The target is the replication/maintenance protein RepL from Clostridium.

Target sequence: MENLECMISDEALVEHIIQSINLKGNQKIKVLKFLIENRNKENLIIMTQKEISQKCNVGSQTVARTVKTLQNAKFLIRIINGTYEIKLA

Starting minibinder sequence: NNGNMVEFKVRVRVLDPEANPRDVFGPFIREAGKIEKENPGLIEVEDLAILEPDVLELLIRATPRVARRAKKLLREFAEKNGMEMEVRE

Computed backbone of the complex, before any changes:
Amino acid sequence: MENLECMISDEALVEHIIQSINLKGNQKIKVLKFLIENRNKENLIIMTQKEISQKCNVGSQTVARTVKTLQNAKFLIRIINGTYEIKLA
Amino acid sequence: NNGNMVEFKVRVRVLDPEANPRDVFGPFIREAGKIEKENPGLIEVEDLAILEPDVLELLIRATPRVARRAKKLLREFAEKNGMEMEVRE
């Protein structure tokens, strides 16, 4: 009955980023999905890479590589150590 | 830049029990990041910890002059934004 028109979903954002940078690897995609799903209303992820690794159940090296890839592509910006902003431009 | 760095922790507690702490931490973290960006090489937020759902702690390394400035700026920000701040040396 209530048909909420889908806003830009987390899944659409993840797919956009995957396609934009040709991101490969199930574990890297798992990290990306986790980051999108856990951003706050200001698109901040207030979490260290160690905590991301623990909560996402992905190895720390894969987390670091994924974060670096997203930063190099300008989809992720470091605010301070332990906080990243997701940029969708 | 004298290269003489001090380390200190800034701990903030969100005072409003109705507030979502993540929404309050974001602006504080951005203020810390702004101070870091405006003082390159003189200050770094090295680490972040969420000690309780409403308590954020930043580990900061800075030159003595920038450390004093940062503590002042962050305390003023915390007071304006409903946070109680403690500095730990």
């Amino acid at each position: 009955m209530e048909n909420l028109e889908c806003m830009i979903s987390d899944e659409a954002l993840v797919e956009h980023i995957i396609q934009s940078i040709n991101l490969k690897g199930n574990q890297k995609i798992k990290v990306l999905k986790f980051l999108i799903e856990n951003r706050n209303k200001e698109n901040l992820i207030i979490m260290t890479q160690k905590e991301i690794s623990q909560k996402c159940n992905v190895g720390s090296q894969t987390v670091a590589r994924t974060v670096k890839t997203l930063q190099n592509a300008k989809f992720l910006i470091r605010i301070i150590n332990g906080t990243y902003e997701i940029k969708l431009a | 830049n004298n290269g003489n760095m001090v380390e200190f922790k800034v701990r903030v507690r969100v005072l409003d029990p109705e507030a979502n702490p993540r929404d309050v931490f974001g602006p504080f973290i951005r203020e810390a990041g702004k101070i870091e960006k405006e003082n390159p090489g003189l200050i770094e937020v090295e680490d972040l910890a969420i000690l309780e759902p409403d308590v954020l702690e930043l580990l900061i390394r800075a030159t003595p002059r920038v450390a004093r400035r940062a503590k002042k700026l962050l305390r003023e920000f915390a007071e304006k934004n409903g946070m109680e701040m403690e500095v730990r040396e």

All structures and binding effects described here are predicted by computation rather than measured in a laboratory.

## Round 1: positions 42 and 46

The binder receives L42->K and E46->L. Loop residue L42 has no stable target contact, while E46, on strand 2, makes a backbone hydrogen bond to target N81. Computed binding goes up, and this variant becomes the template. K42 stays out of the interface and L46 only grazes N81, so the contacts do not explain the gain.

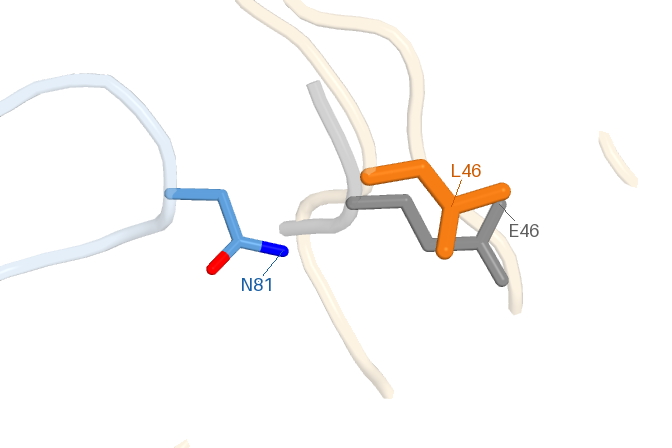
E46->L beside target N81, with the old side chain gray, the new one orange and target residues blue. The close-ups each come from a single predicted structure, whose polar contacts are dashed; the text counts only contacts that most of the models share.

## Round 2: positions 29, 30, 45 and 46

The substitutions are I29->N, R30->N, V45->M and L46->Q. On helix 1, I29 packs against target I46, I79, I80 and T83, while R30 contacts target L44 and forms a salt bridge with E85. On strand 2, V45 contacts target I80 and hydrogen-bonds through the backbone to N81, which L46 brushes.

Predicted affinity is far lower, and no reliable complex emerges. Losing hydrophobic packing and a charge pair together is a plausible cause.

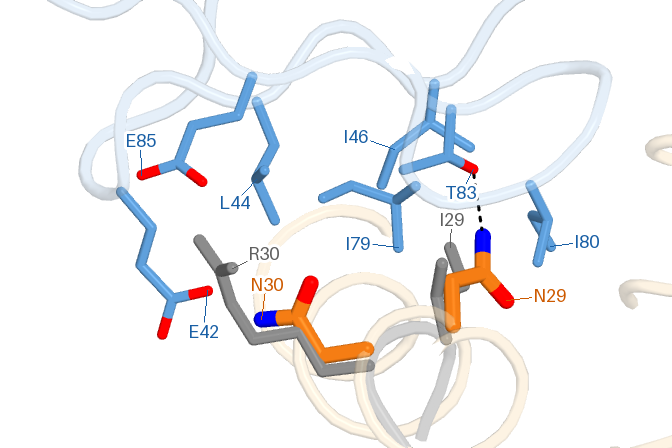
I29->N and R30->N with target E42, L44, I46, I79, I80, T83 and E85.

## Round 3: positions 45 and 58

V45->L and L58->F enlarge side chains on strands 2 and 3 that both rest against target I80. The predicted effect is strongly negative. The binding mode becomes uncertain, perhaps because the space around I80 cannot take the combined bulk.

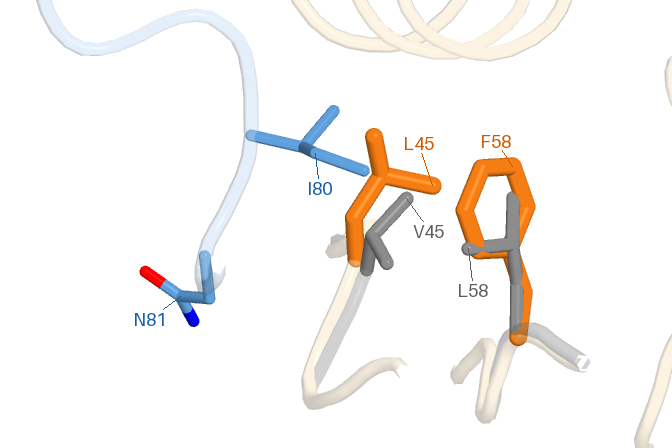
V45->L and L58->F, overlaid on the template's pose, with target I80 and N81.

## Round 4: positions 22 and 50

R22->L on helix 1 is paired with I50->K on strand 2. Both old residues skim target I46, and R22 also brushes target N40. Predicted affinity is higher, and both substitutions carry forward.

L22 packs against target I46 and makes a backbone hydrogen bond to N40. K50 hydrogen-bonds to the I46 backbone and forms a salt bridge with target E51, apparently outweighing any repulsion from nearby target K55. Either substitution could account for the gain.

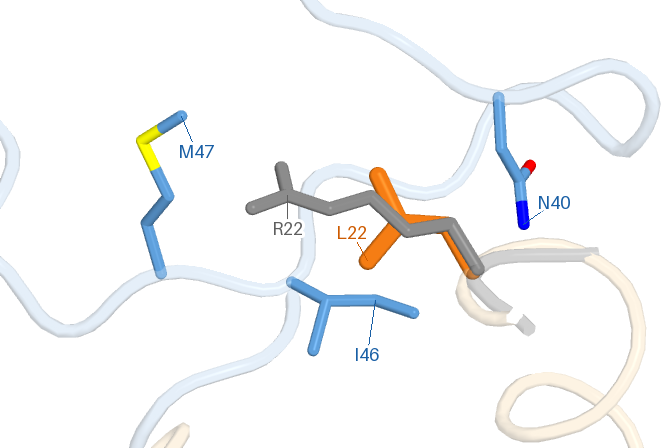
R22->L with target N40, I46 and M47.

## Round 5: positions 46 and 48

L46->M and L48->A alter strand 2, where L46 grazes target N81 and L48 packs against target I46 and G82. Computed binding goes down sharply. M46 remains peripheral, A48 only skims target T48, I80 and N81, and binder L58 loses its packing on I80. Alanine is probably too short to fill leucine's place.

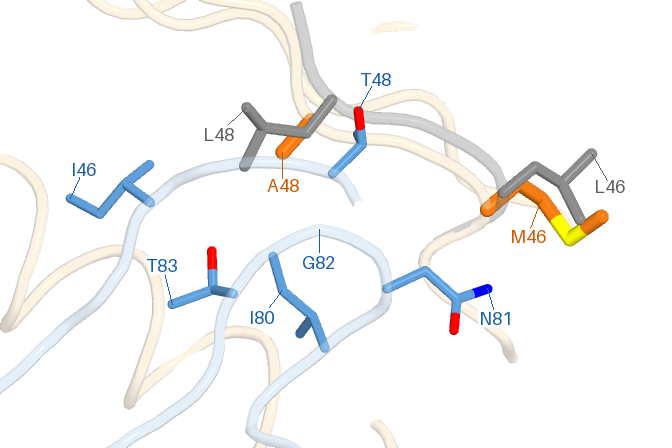
L48->A and L46->M with target I46, T48, I80, N81, G82 and T83.

## Round 6: positions 23 and 46

D23->F accompanies L46->V. D23, on helix 1, lies against target K41 and hydrogen-bonds to its backbone; L46 has little contact. The predicted effect is negative. V46 still grazes target N81, and F23 packs against K41 and E42 but cannot supply aspartate's hydrogen bond. Binder L22 also loses its hydrogen bond and packing, suggesting that this end of the helix shifts.

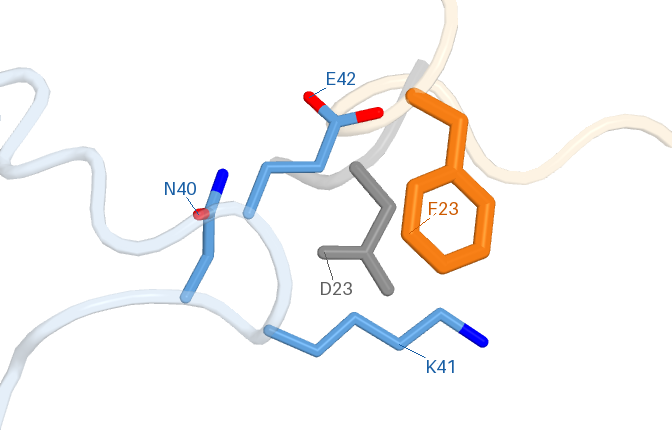
D23->F with target N40, K41 and E42.

## Round 7: positions 22 and 23

L22->A and D23->K replace the residues that hold target N40, I46 and K41. The variant has lower predicted affinity. A22 and K23 merely brush target N40 and E42, respectively. The lost packing and hydrogen bonds probably matter, and lysine may be a poor neighbor for the positive K41.

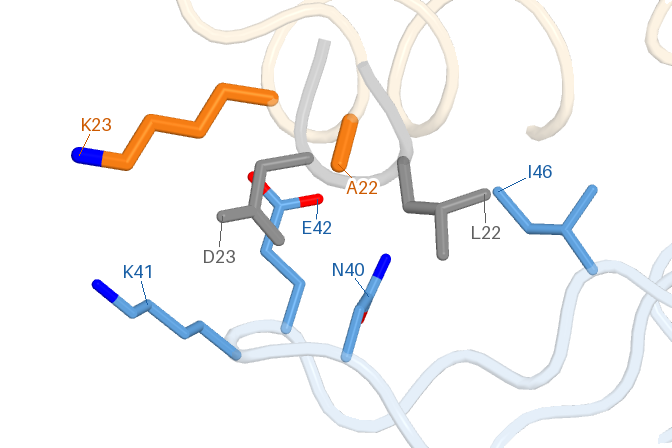
L22->A and D23->K with target N40, K41, E42 and I46.

## Round 8: positions 27, 29, 37 and 89

This round combines P27->R, I29->M and K37->R on helix 1 with E89->D at the C-terminus. P27 grazes target E42, I29 packs against target I46, I80 and T83, and K37 and E89 lack stable contacts. Computed binding goes up, making this the new template.

R27 forms a salt bridge with E42, a plausible but unisolated source of the gain. M29 keeps only the T83 packing, R37 brushes target I79, and D89 stays uninvolved. Binder E36 gains packing against target I80 as binder L58 loses it.

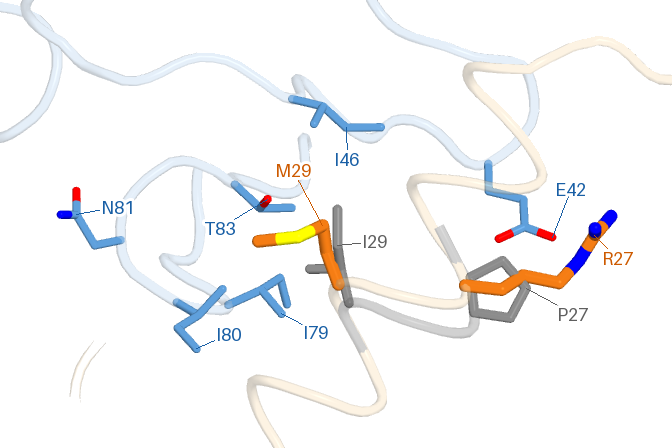
I29->M and P27->R with target E42, I46, I79, I80, N81 and T83.

## Round 9: positions 27 and 50

R27->F and K50->V replace the salt-bridge partners of target E42 and E51. Predicted affinity is much lower. F27 hardly reaches E42, and V50 has no lasting contact. Binder D23 gains a salt bridge with target K41, which apparently cannot offset the lost charge pairs.

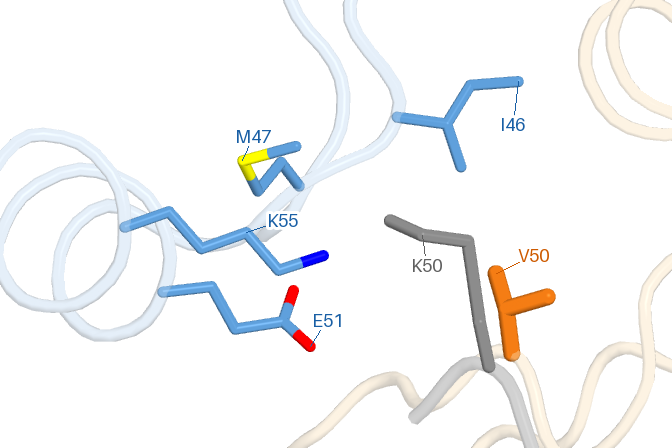
K50->V with target I46, M47, E51 and K55.

## Round 10: positions 29 and 45

M29->W and V45->W place tryptophans where the template contacts target T83, I80 and N81. The predicted effect is strongly negative. No dependable binding mode is found, possibly because the large rings crowd this part of the target.

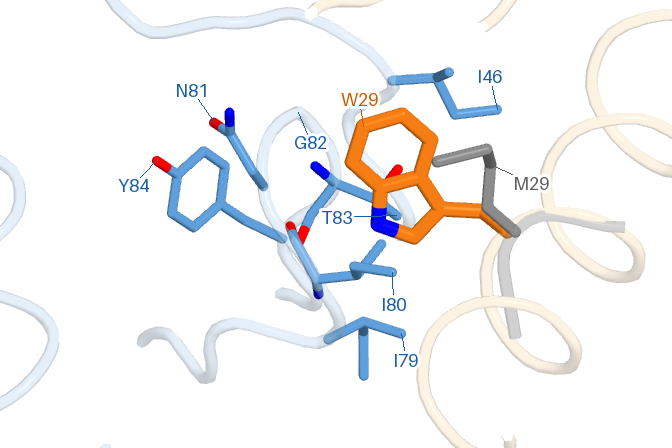
M29->W, overlaid on the template's pose, with target I46, I79, I80, N81, G82, T83 and Y84.

## Round 11: positions 30 and 45

R30->A is combined with V45->Y. R30 engages target L44 and E85, and V45 engages target I80 and N81. Computed binding goes down steeply. Y45 preserves valine's contacts, whereas A30 only brushes target I79, and packing on I80 passes from binder E36 to M29. Losing arginine's packing and salt bridge is the clearest explanation, although tyrosine may contribute.

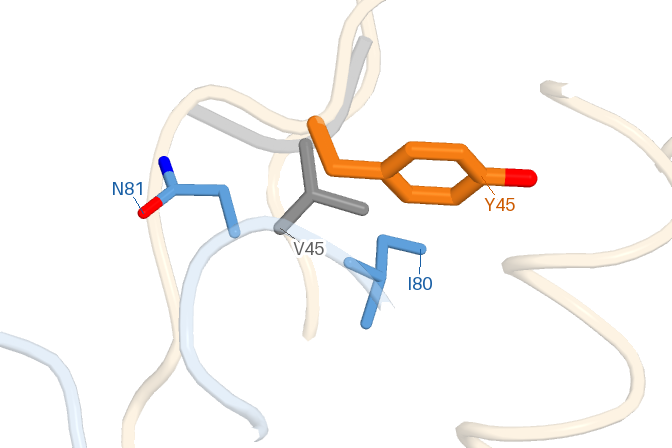
V45->Y with target I80 and N81.

## Round 12: positions 36 and 56

The substitutions are E36->L and L56->R. E36, on helix 1, forms a salt bridge with target R78 and lies against I80; L56, on strand 3, skims target I46. Predicted affinity ends up far lower.

L36 retains the I80 packing without the charge pair, and R56 stays marginal. Binder K50 also loses its hydrogen bond. These losses seem to outweigh new contacts from binder M29 to target I80 and from binder L46 to target N81.

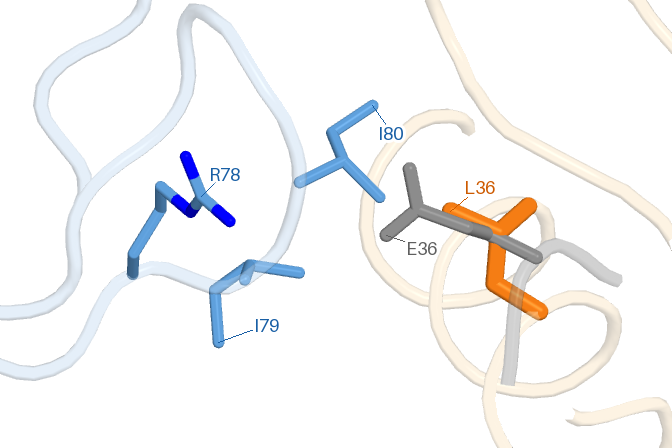
E36->L with target R78, I79 and I80.

## Round 13: positions 25, 27, 32 and 36

Helix 1 receives F25->L, R27->Y, A32->L and E36->K. F25 and A32 graze target I46 and I80, respectively, while R27 and E36 pair with target E42 and R78. The predicted effect is negative.

L25 remains marginal, Y27 packs against E42, and L32 and K36 against I80. Binder M29 and L56 gain packing on target I46. The added packing apparently does not replace the salt bridges.

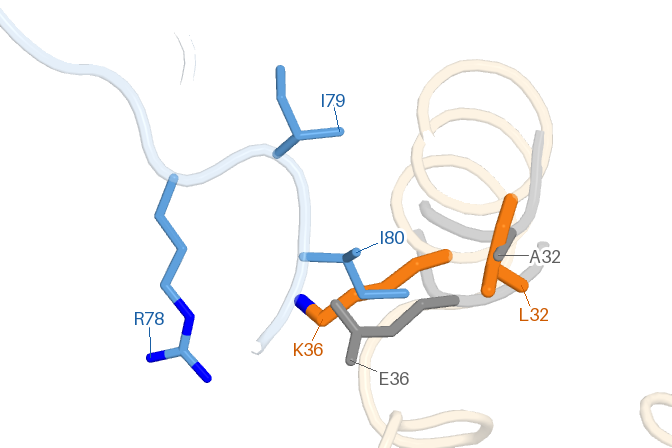
E36->K and A32->L with target R78, I79 and I80.

## Round 14: positions 25, 33, 37 and 50

This variant carries F25->M, G33->M, R37->T and K50->F. F25 brushes target I46, G33 target I79 and I80, and R37 target I79. K50 bonds to target E51 and the I46 backbone. Computed binding goes down markedly.

M33 packs against I79 and I80, and F50 against I46, while M25 stays marginal and T37 loses contact. The salt bridges at binder positions 27, 36 and 50 all disappear, which likely outweighs the new packing.

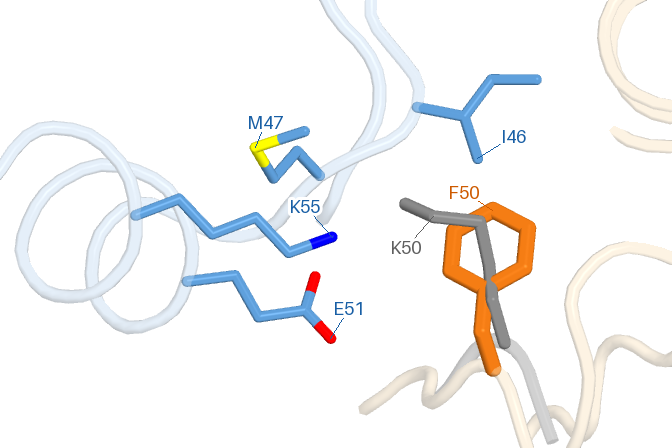
K50->F with target I46, M47, E51 and K55.

## Round 15: positions 23 and 45

D23->E lengthens the residue bonded to target K41, and V45->S puts a small polar residue at the contact with target I80 and N81. The result is a much lower predicted affinity.

E23 sits near the like-charged target E42, and S45 makes no stable contact. Binder M29 and R30 gain packing, but L22 and K50 lose hydrogen bonds. Repulsion and a detached strand contact may together shift the binder.

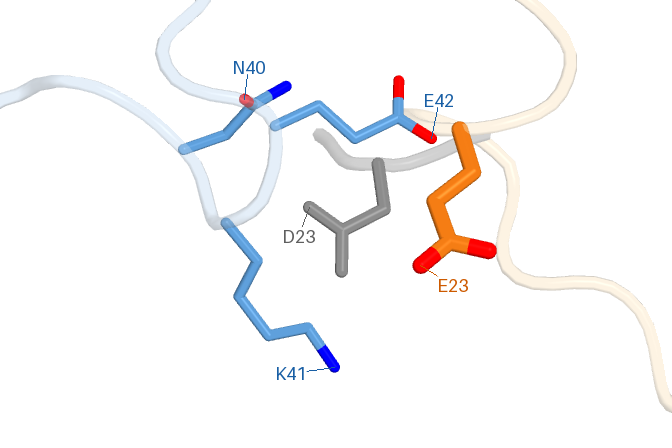
D23->E with target N40, K41 and E42.

## Round 16: positions 36 and 48

E36->K and L48->F change the partner of target R78 and the residue packed against target I46 and G82. The predicted effect is strongly negative. F48 keeps leucine's contacts and adds target M47 and T48, while K36 retains only the I80 packing. Charge reversal near R78 is a likely cause, though the drop exceeds that of round 13, which also includes K36, so F48 may fit poorly too.

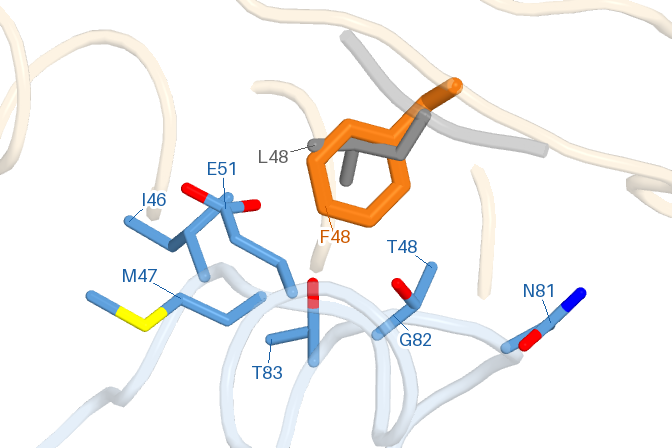
L48->F with target I46, M47, T48, E51, N81, G82 and T83.

## Round 17: positions 23, 25, 30 and 36

D23->A, F25->H, R30->Q and E36->N all lie on helix 1. F25 skims target I46, and the others make polar contacts with target K41, E85 and R78, respectively. Computed binding goes far down. The complex cannot be modelled reliably, probably because the helix loses charged anchors along its length.

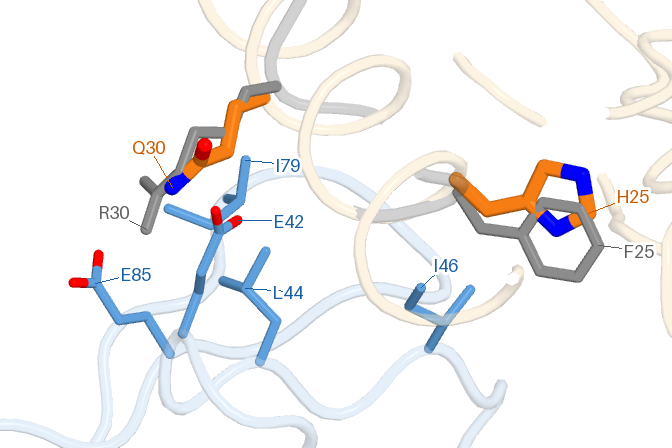
R30->Q and F25->H with target E42, L44, I46, I79 and E85.

## Round 18: positions 27 and 50

R27->P and K50->I restore the starting residues where the template pairs with target E42 and E51. Predicted affinity is far lower. P27 and I50 only graze target E42 and I46, respectively, although binder L46 gains a backbone hydrogen bond to target N81. As in round 9, the basic residues appear to matter, but their separate contributions are unresolved.

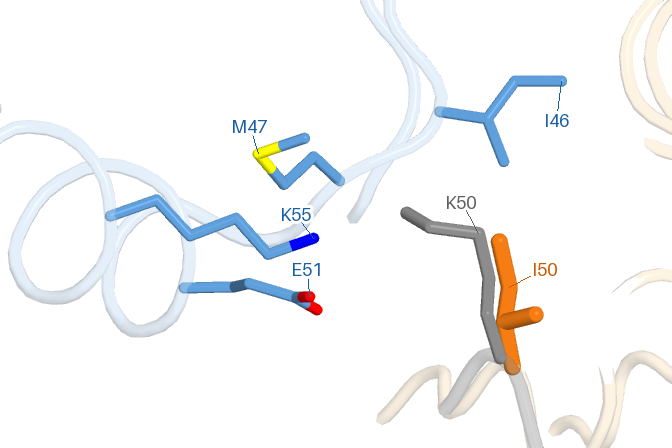
K50->I with target I46, M47, E51 and K55.

## Final design and target preferences

The best design is the round 8 template, which carries R22->L, P27->R, I29->M, K37->R, L42->K, E46->L, I50->K and E89->D. Its predicted affinity is far higher than the starting design's, and its interface is modelled with confidence.

Final sequence: NNGNMVEFKVRVRVLDPEANPLDVFGRFMREAGKIERENPGKIEVLDLAKLEPDVLELLIRATPRVARRAKKLLREFAEKNGMEMEVRD

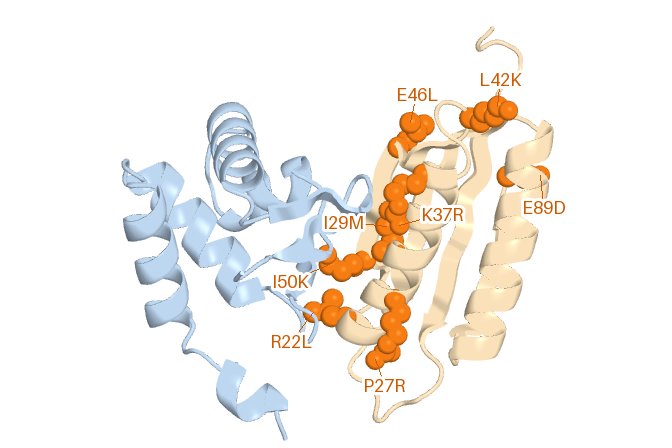
The final complex, with the target pale blue, the binder pale orange and side chains that differ from the start as orange spheres.

Because every round combines substitutions, preferences at individual positions are inferences. The predictions favor charge pairs around a hydrophobic center: binder R27 with target E42, R30 with E85, E36 with R78 and K50 with E51. They also favor a short acidic residue at binder position 23, hydrogen-bonded to the target K41 backbone.

For packing, they favor moderately sized nonpolar side chains: binder L22 and L48 against target I46, M29 against T83, and V45 against I80, with its backbone bonded to N81. They disfavor replacing V45 with either larger or polar residues, shrinking or enlarging L48, and trading a salt bridge for extra hydrophobic contact.